The target is VPS37 C-terminal domain-containing protein.

Target sequence: MTPRKEKALQALLVSRTRAEAAKVAGIAESTLRSYMQDSEFVDRYKQAFGDIVRDAARQAQQTLSPALSTLREIMEDKGEQAQARITAARSVLEYSLKLCEQTDILEQLRELEKWKMESEER

Starting binder sequence: GRSLLELAEILASSAESFQTQLDEAISNGGSASERIRIVLEFLEVVLETLREFRAAERAADRADDEDDDS

Modelled complex:
């Protein structure tokens, strides 16, 4: 990968649109479009994308357990105020259900990682 | 919407802030209500950020389709 392509790759990761990425990288939109047709560039972009998403998902998963455990500890603590115990119990149920709704994205992240590994073996 | 790197940085920053705030609350004898607030604020950030990751993923898929037209 050339230094110019590396700059364009980084711009894609921090920009909301391809037009914005071209501005950040200091290249024409047609140049960025030609990079997106280069298989080496596209593979590098998909790899960087997958790394960011996977790292974010892992960090969220690692922190969710102690967050939910804190609520359970409060709910189960007979020495705590009744209102706090009720709030903790309701919150555990509410957020567990809401987080179950997000299970699909965690599976999608795992599938992206598997696809990336298979692409690298080709 | 936010970029993928912004979303990842938001999760990382929020997780670090959550751990710091929770540790401080425990060390300072913080109330159950304070600990609950710290946890719920973090959980809301996680839920919103995961929804934004899904939205960004769908947008990236549409952008790949648009490249065939260009």
């Amino acid at each position: 990968m050339t230094p110019r392509k590396e700059k364009a790759l980084q711009a894609l990761l921090v920009s909301r649109t391809r037009a914005e990425a071209a501005k950040v990288a200091g290249i024409a939109e047609s140049t960025l479009r030609s990079y997106m047709q280069d298989s080496e560039f596209v593979d590098r972009y998909k790899q960087a994308f997958g790394d960011i998403v996977r790292d974010a998902a892992r960090q969220a998963q690692q922190t969710l357990s102690p967050a939910l455990s804190t609520l359970r500890e409060i709910m189960e603590d007979k020495g705590e105020q009744a209102q706090a115990r009720i709030t903790a119990a309701r919150s555990v149920l509410e957020y567990s259900l809401k987080l179950c709704e997000q299970t699909d994205i965690l599976e999608q992240l795992r599938e992206l990682e598997k696809w990336k590994m298979e692409s690298e073996e080709r | 919407g936010r970029s993928l790197l912004e979303l990842a940085e938001i999760l990382a920053s929020s997780a670090e802030s959550f751990q710091t705030q929770l540790d401080e609350a425990i060390s300072n004898g913080g109330s159950a209500s304070e600990r609950i607030r710290i946890v719920l604020e973090f959980l809301e950030v996680v839920l919103e950020t995961l929804r934004e990751f899904r939205a960004a993923e769908r947008a990236a898929d549409r952008a790949d389709d648009e490249d065939d037209d260009s």

Nothing here comes from a binding experiment; every structure and effect is predicted.

## Variant 1: R2Y/V46W

R2Y/V46W leaves predicted affinity about level. Binder position 2, in the opening loop, only grazes target R16 with either side chain. In the binder's second helix, W46 rests against target A60, L64 and L99, which valine scarcely reaches, and binder R54 gains a salt bridge to target D104. The nonpolar patch evidently has room for a large ring, but the added contacts bring no net gain. The starting design remains the parent sequence, the best so far and the basis for further mutations.

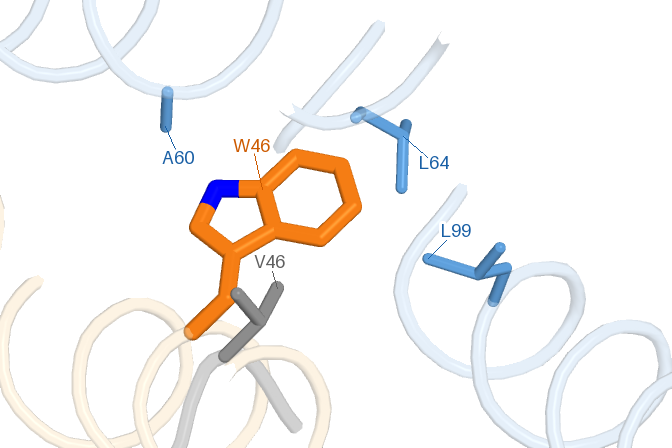
Binder mutation V46W, with the old side chain in gray, the new one in orange and target A60, L64 and L99 in blue. The close-ups each come from a single predicted structure, whose polar contacts are dashed; the text follows the consensus of the predictions, so the two can differ.

## Variant 2: R35N/F42Y

For the R35N/F42Y variant, the computed strength of binding holds steady. In the binder's second helix, the short N35 gives up arginine's salt bridge to target E80 and most of its contact with I74. Binder Y42 keeps the ring against target T63 and A67 and adds a hydrogen bond to T63. The changes may offset each other, or both may matter little. Neither is kept.

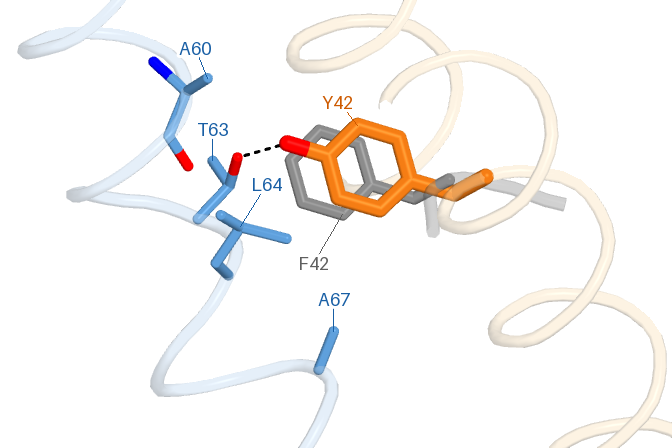
Binder mutation F42Y beside target A60, T63, L64 and A67.

## Variant 3: F53M/A63M

Compared with the parent sequence, F53M/A63M is predicted to bind about equally well. Binder F53, in the second helix, covers target V53 and A56, whereas methionine only brushes A56. In the binder's closing loop, M63 loses alanine's faint contact with target R18. The thinner packing has no evident cost, and the parent sequence stands.

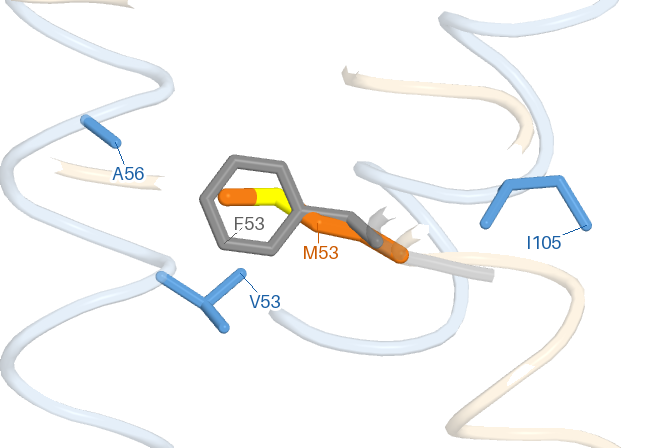
Binder mutation F53M with target V53, A56 and I105.

## Variant 4: R35D/A60E

R35D/A60E sends predicted affinity down and is discarded. The variant cannot be placed reliably on the target, so only the old contacts offer clues. Binder R35 pairs with target E80, and binder A60, late in the second helix, lies near target F49. Since variant 2 tolerates losing that salt bridge, likelier causes are repulsion between binder D35 and target E80, or a charge placed beside the aromatic ring.

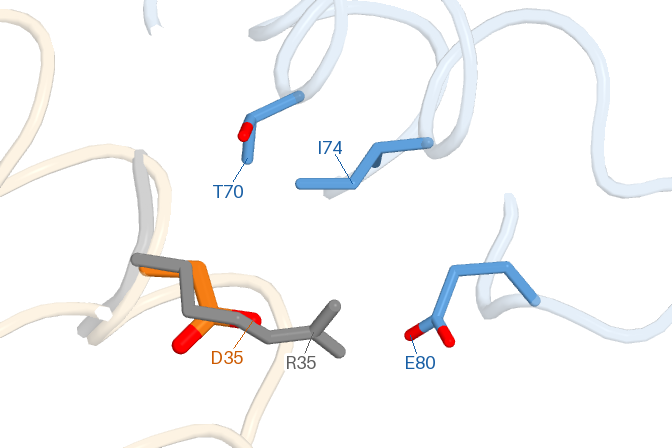
Binder mutation R35D with target T70, I74 and E80.

## Variant 5: Q19Y/R54Y

For the Q19Y/R54Y variant, the expected strength of binding shrinks, and no dependable complex emerges. In the parent sequence, which is retained, Q19 of the first helix skims target T63 and R54 of the second lies against target I105. Rigid rings may fit poorly in place of these flexible polar side chains, but neither mutation can be singled out.

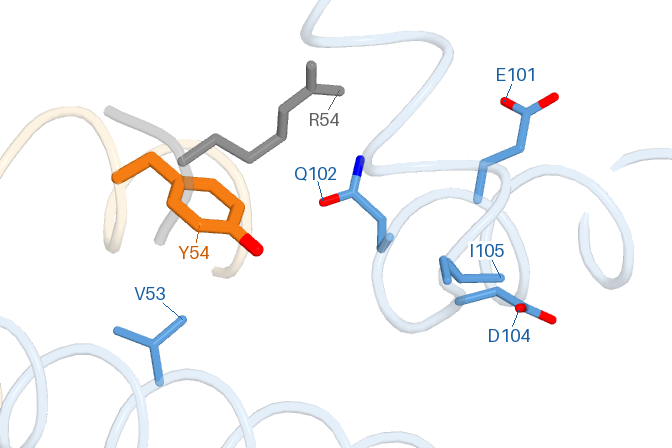
Binder mutation R54Y among target V53, E101, Q102, D104 and I105.

## Variant 6: A15I/A60I

Against the parent sequence, A15I/A60I is modelled as the better binder. In the first helix, binder I15 extends alanine's contact with target T63 to include Q59. Binder I60 turns a marginal touch on target F49 into packing against Y45, K46 and F49. Both branched side chains appear to bury surface that a methyl group leaves open, although their shares of the gain are unknown. This variant becomes the parent sequence.

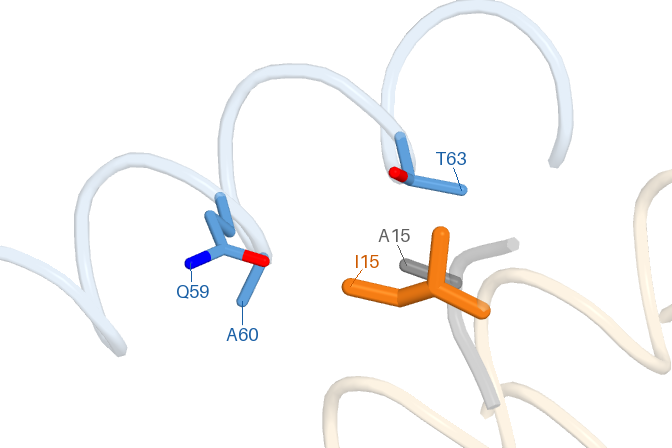
Binder mutation A15I with target Q59, A60 and T63.

## Variant 7: L4R/A32V

L4R/A32V drives predicted affinity sharply down, with no trustworthy binding mode, and is rejected. Binder L4, early in the first helix, normally lies on target F49 and I52, while binder A32, in the second, meets target I74. Arginine would bring a charge onto a hydrophobic patch, and valine might crowd a close fit. Either could account for the loss.

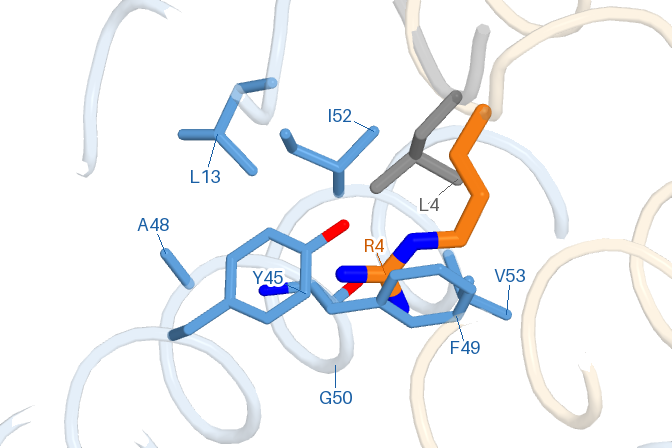
Binder mutation L4R, laid onto the parent sequence's pose, near target L13, F49, I52 and V53.

## Variant 8: I36K/L40F

For the I36K/L40F variant, the computed strength of binding falls steeply, and the binder's placement becomes uncertain. In the second helix of the parent sequence, I36 nestles among target L71, I74, A84, T87 and A88, and L40 meets target S91 and Y95. Burying lysine in that largely nonpolar pocket is probably costly, though the bulk of F40 may contribute. Both mutations are dropped.

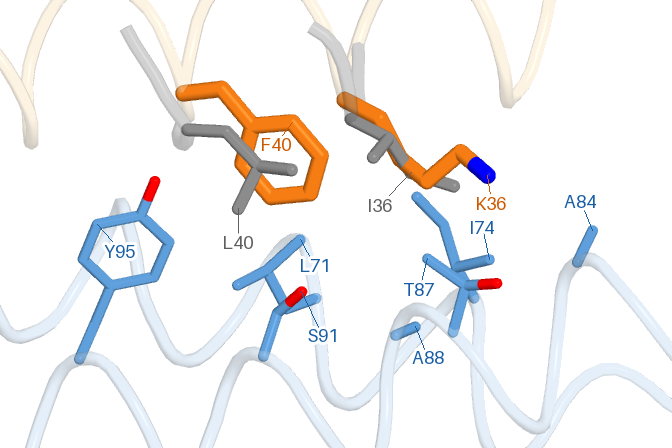
Binder mutations I36K/L40F with target L71, I74, A84, T87, A88, S91 and Y95.

## Variant 9: L50F

Relative to the parent sequence, L50F is predicted to bind better. Binder L50, midway along the second helix, contacts target Q102 and L106. Phenylalanine keeps Q102 and exchanges L106 for target A57 and A60, whose small side chains plausibly leave space for a broad ring. As the only mutation, L50F earns the credit and is carried forward.

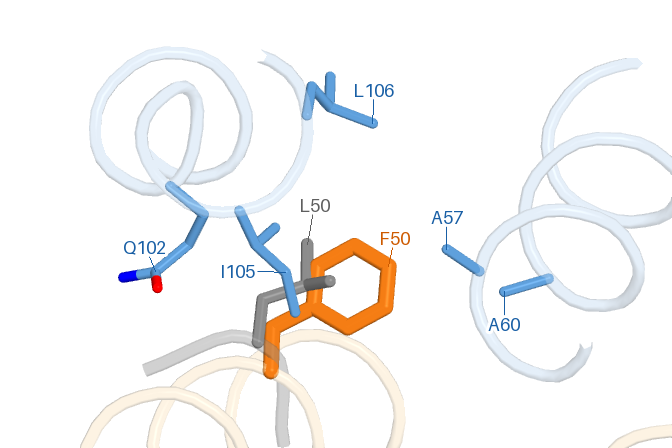
Binder mutation L50F with target A57, A60, Q102, I105 and L106.

## Variant 10: L4F/E44Q

L4F/E44Q lowers predicted affinity and is set aside. Binder F4 adds target L13 to leucine's contacts with F49 and I52. In the second helix, binder Q44 preserves the hydrogen bond to target Y95 but loses glutamate's packing against it. Elsewhere, binder A56 and I60 leave target F49, and binder L11 leaves target A60. The larger ring may disturb the seating of the helices, but E44Q could equally be responsible.

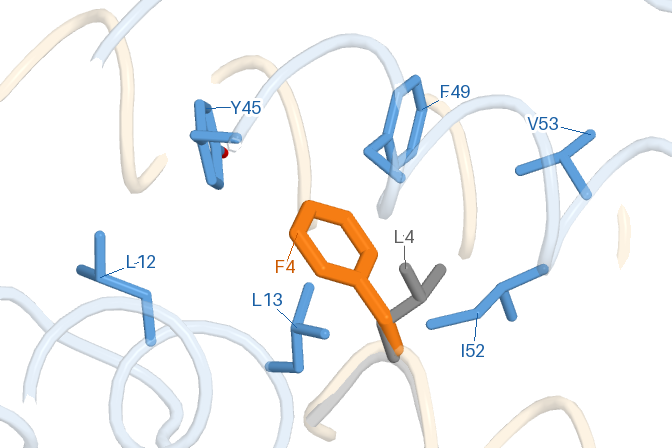
Binder mutation L4F with target L13, Y45, F49, I52 and V53.

## Variant 11: A63G

For the A63G variant, the modelled strength of binding persists largely unchanged. Binder A63 has no lasting target contact, whereas glycine makes a backbone hydrogen bond to target R18. Binder G1 also gains one to target R16. Such bonds from flexible, exposed loops may be worth little because water competes for them. The parent sequence keeps its alanine.

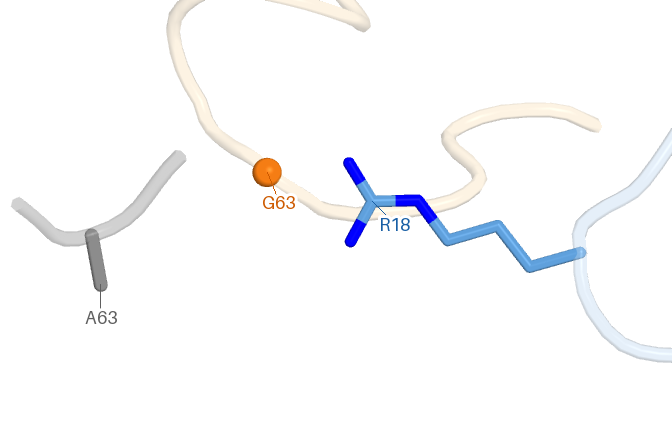
Binder mutation A63G near target R18, with the old binder laid onto the new pose.

## Variant 12: L22W/R62H

Set beside the parent sequence, L22W/R62H is expected to bind worse and is not adopted. Position 22 in the binder's first helix only grazes target T70 with either residue, and position 62 in the second has no stable contact before or after. Binder A56 and I60 again leave target F49 while other contacts form, but the mutated residues' own contacts do not explain the decline.

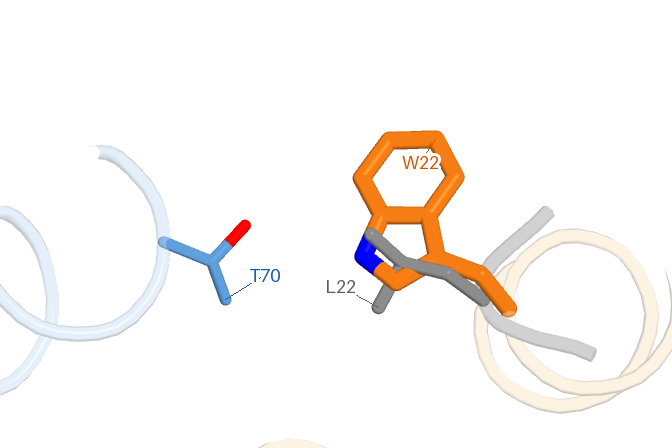
Binder mutation L22W beside target T70.

## Variant 13: G1R/F18E

G1R/F18E brings predicted affinity down. The binder's first residue remains only loosely in touch with target R16. In the first helix, binder F18 covers target T63 and A67, which glutamate hardly reaches. Trading a hydrophobic ring for a carboxylate on this uncharged surface is the likelier cause, though binder R1 also brings like charge near target R16. The parent sequence is unchanged.

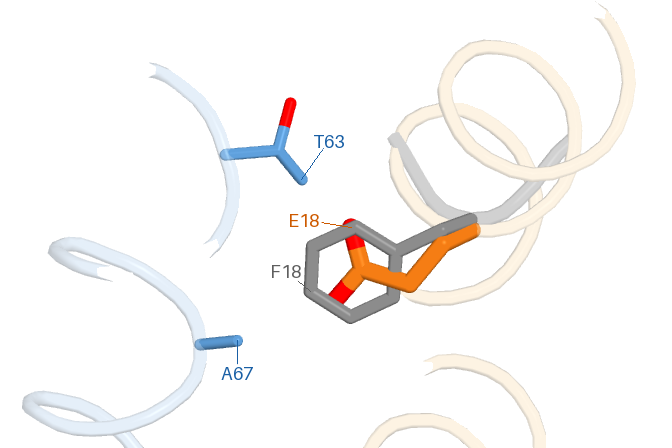
Binder mutation F18E with target T63 and A67.

## Variant 14: A12V/V46D

For the A12V/V46D variant, the predicted strength of binding shrinks greatly, and neither mutation is kept. Position 12 in the binder's first helix stays marginal to target Q59. Binder D46 sits near target A60 and L64 and no longer reaches L99. Farther away, binder S3 leaves target V14 and S15, and binder L5 loses its backbone hydrogen bond to target L13. Since position 46 accepts tryptophan, an unpaired charge in nonpolar surroundings is a plausible cause, although A12V is not tested alone.

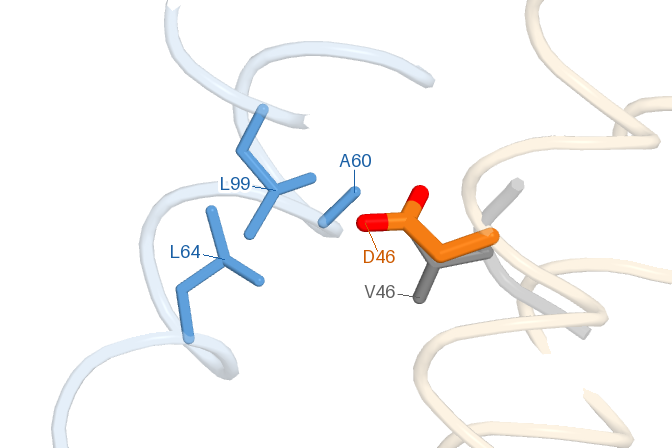
Binder mutation V46D with target A60, L64 and L99.

## Variant 15: L4A/L5A

Compared with the parent sequence, L4A/L5A is computed to bind better. Binder A4 still meets target F49 and I52. Binder A5 retains the backbone hydrogen bond to target L13 and the contact with V14, while giving up packing against L13 and I52. Binder F50 now reaches target A56, and binder F53 reaches target F49 and I52, although binder L11 and I60 lose some contact. Trimming the first helix may let the second settle more closely. Both alanines enter the parent sequence.

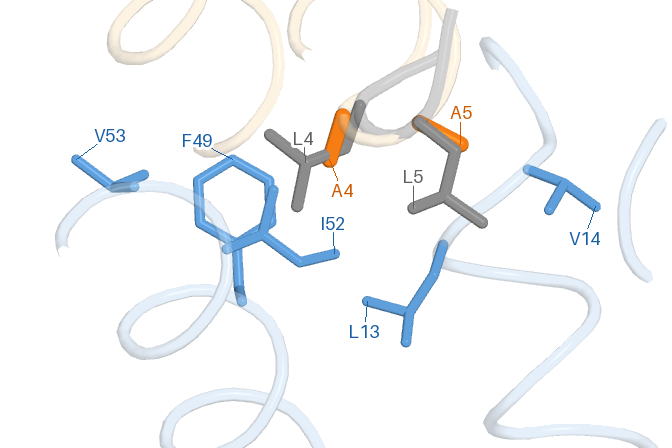
Binder mutations L4A/L5A with target L13, V14, F49, I52 and V53.

## Variant 16: A4Y/E57Q

A4Y/E57Q pushes predicted affinity far down and is discarded. Binder Y4 reaches target V53 as well as F49 and I52. In the second helix, however, binder Q57 loses glutamate's contact with target F49, and binder F53 and A56 also leave that ring. A new salt bridge from binder E44 to target K98 does not compensate. As in variant 10, bulk at position 4 may displace the second helix, though the accompanying mutation prevents a firm assignment.

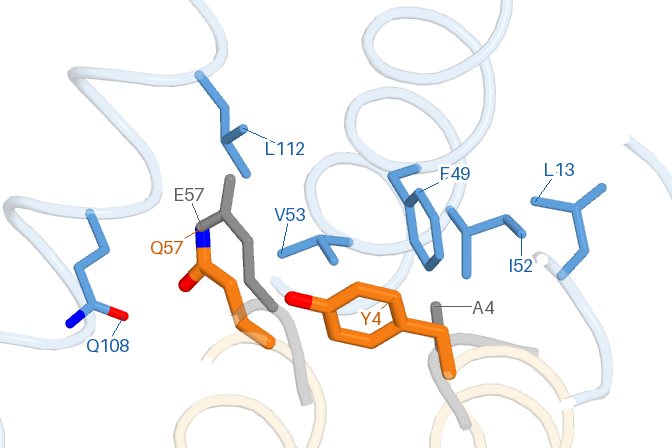
Binder mutations A4Y/E57Q with target L13, F49, I52, V53, Q108 and L112.

## Variant 17: F42L/A63G

For the F42L/A63G variant, the modelled strength of binding grows, and both mutations are kept. Binder L42 holds target T63 but releases A67, while binder V46 now sits firmly against target A60. Binder G63 has less contact with target R18 than alanine does, binder D64 loses its salt bridge to that residue, and binder L40 leaves target S91. Because A63G alone makes little difference in an earlier background, F42L is the likelier source of the gain, perhaps by allowing closer packing nearby.

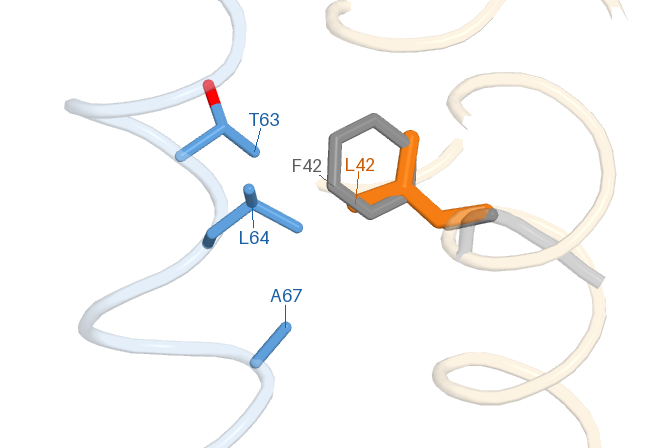
Binder mutation F42L with target T63, L64 and A67.

## The final design and the target's preferences

Variant 17 is the best design overall. It carries L4A/L5A/A15I/F42L/L50F/A60I/A63G, has a confidently modelled interface and is predicted to bind far better than the starting design.

Final binder sequence: GRSAAELAEILASSIESFQTQLDEAISNGGSASERIRIVLELLEVVLETFREFRAAERAIDRGDDEDDDS

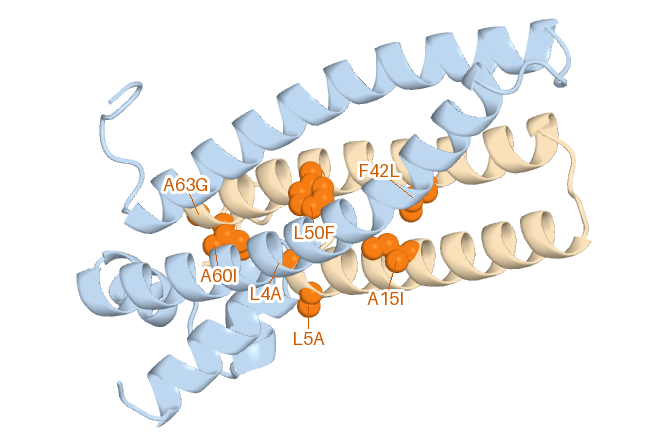
The whole final complex, with the target in pale blue, the binder in pale orange and side chains that differ from the start as orange spheres.

The predictions favor a long, mainly hydrophobic interface carried by the binder's second helix. Binder I36 fills the pocket around target L71, I74 and A88, with V39 alongside. Binder L40, L43 and L47 gather around target Y95, to which binder E44 makes a hydrogen bond. An aromatic ring at binder position 50, against target V53, A56, A57 and Q102, is the best-isolated improvement. The first helix contributes I15 and F18 over target T63, and binder I60 adds nonpolar contact near target L12, T17 and Y45.

Fit appears to matter more than bulk. The favored design has alanines at binder positions 4 and 5, leucine at 42 and a nonpolar residue at 46, and it keeps binder F53, A56 and E57 against target F49. Extra hydrogen bonds from the binder's loops offer little predicted benefit. Although the evidence comes from paired mutations, the predictions argue against large rings at binder position 4, charges at 4, 18, 36, 46 and 60, and an acidic residue at 35 facing target E80.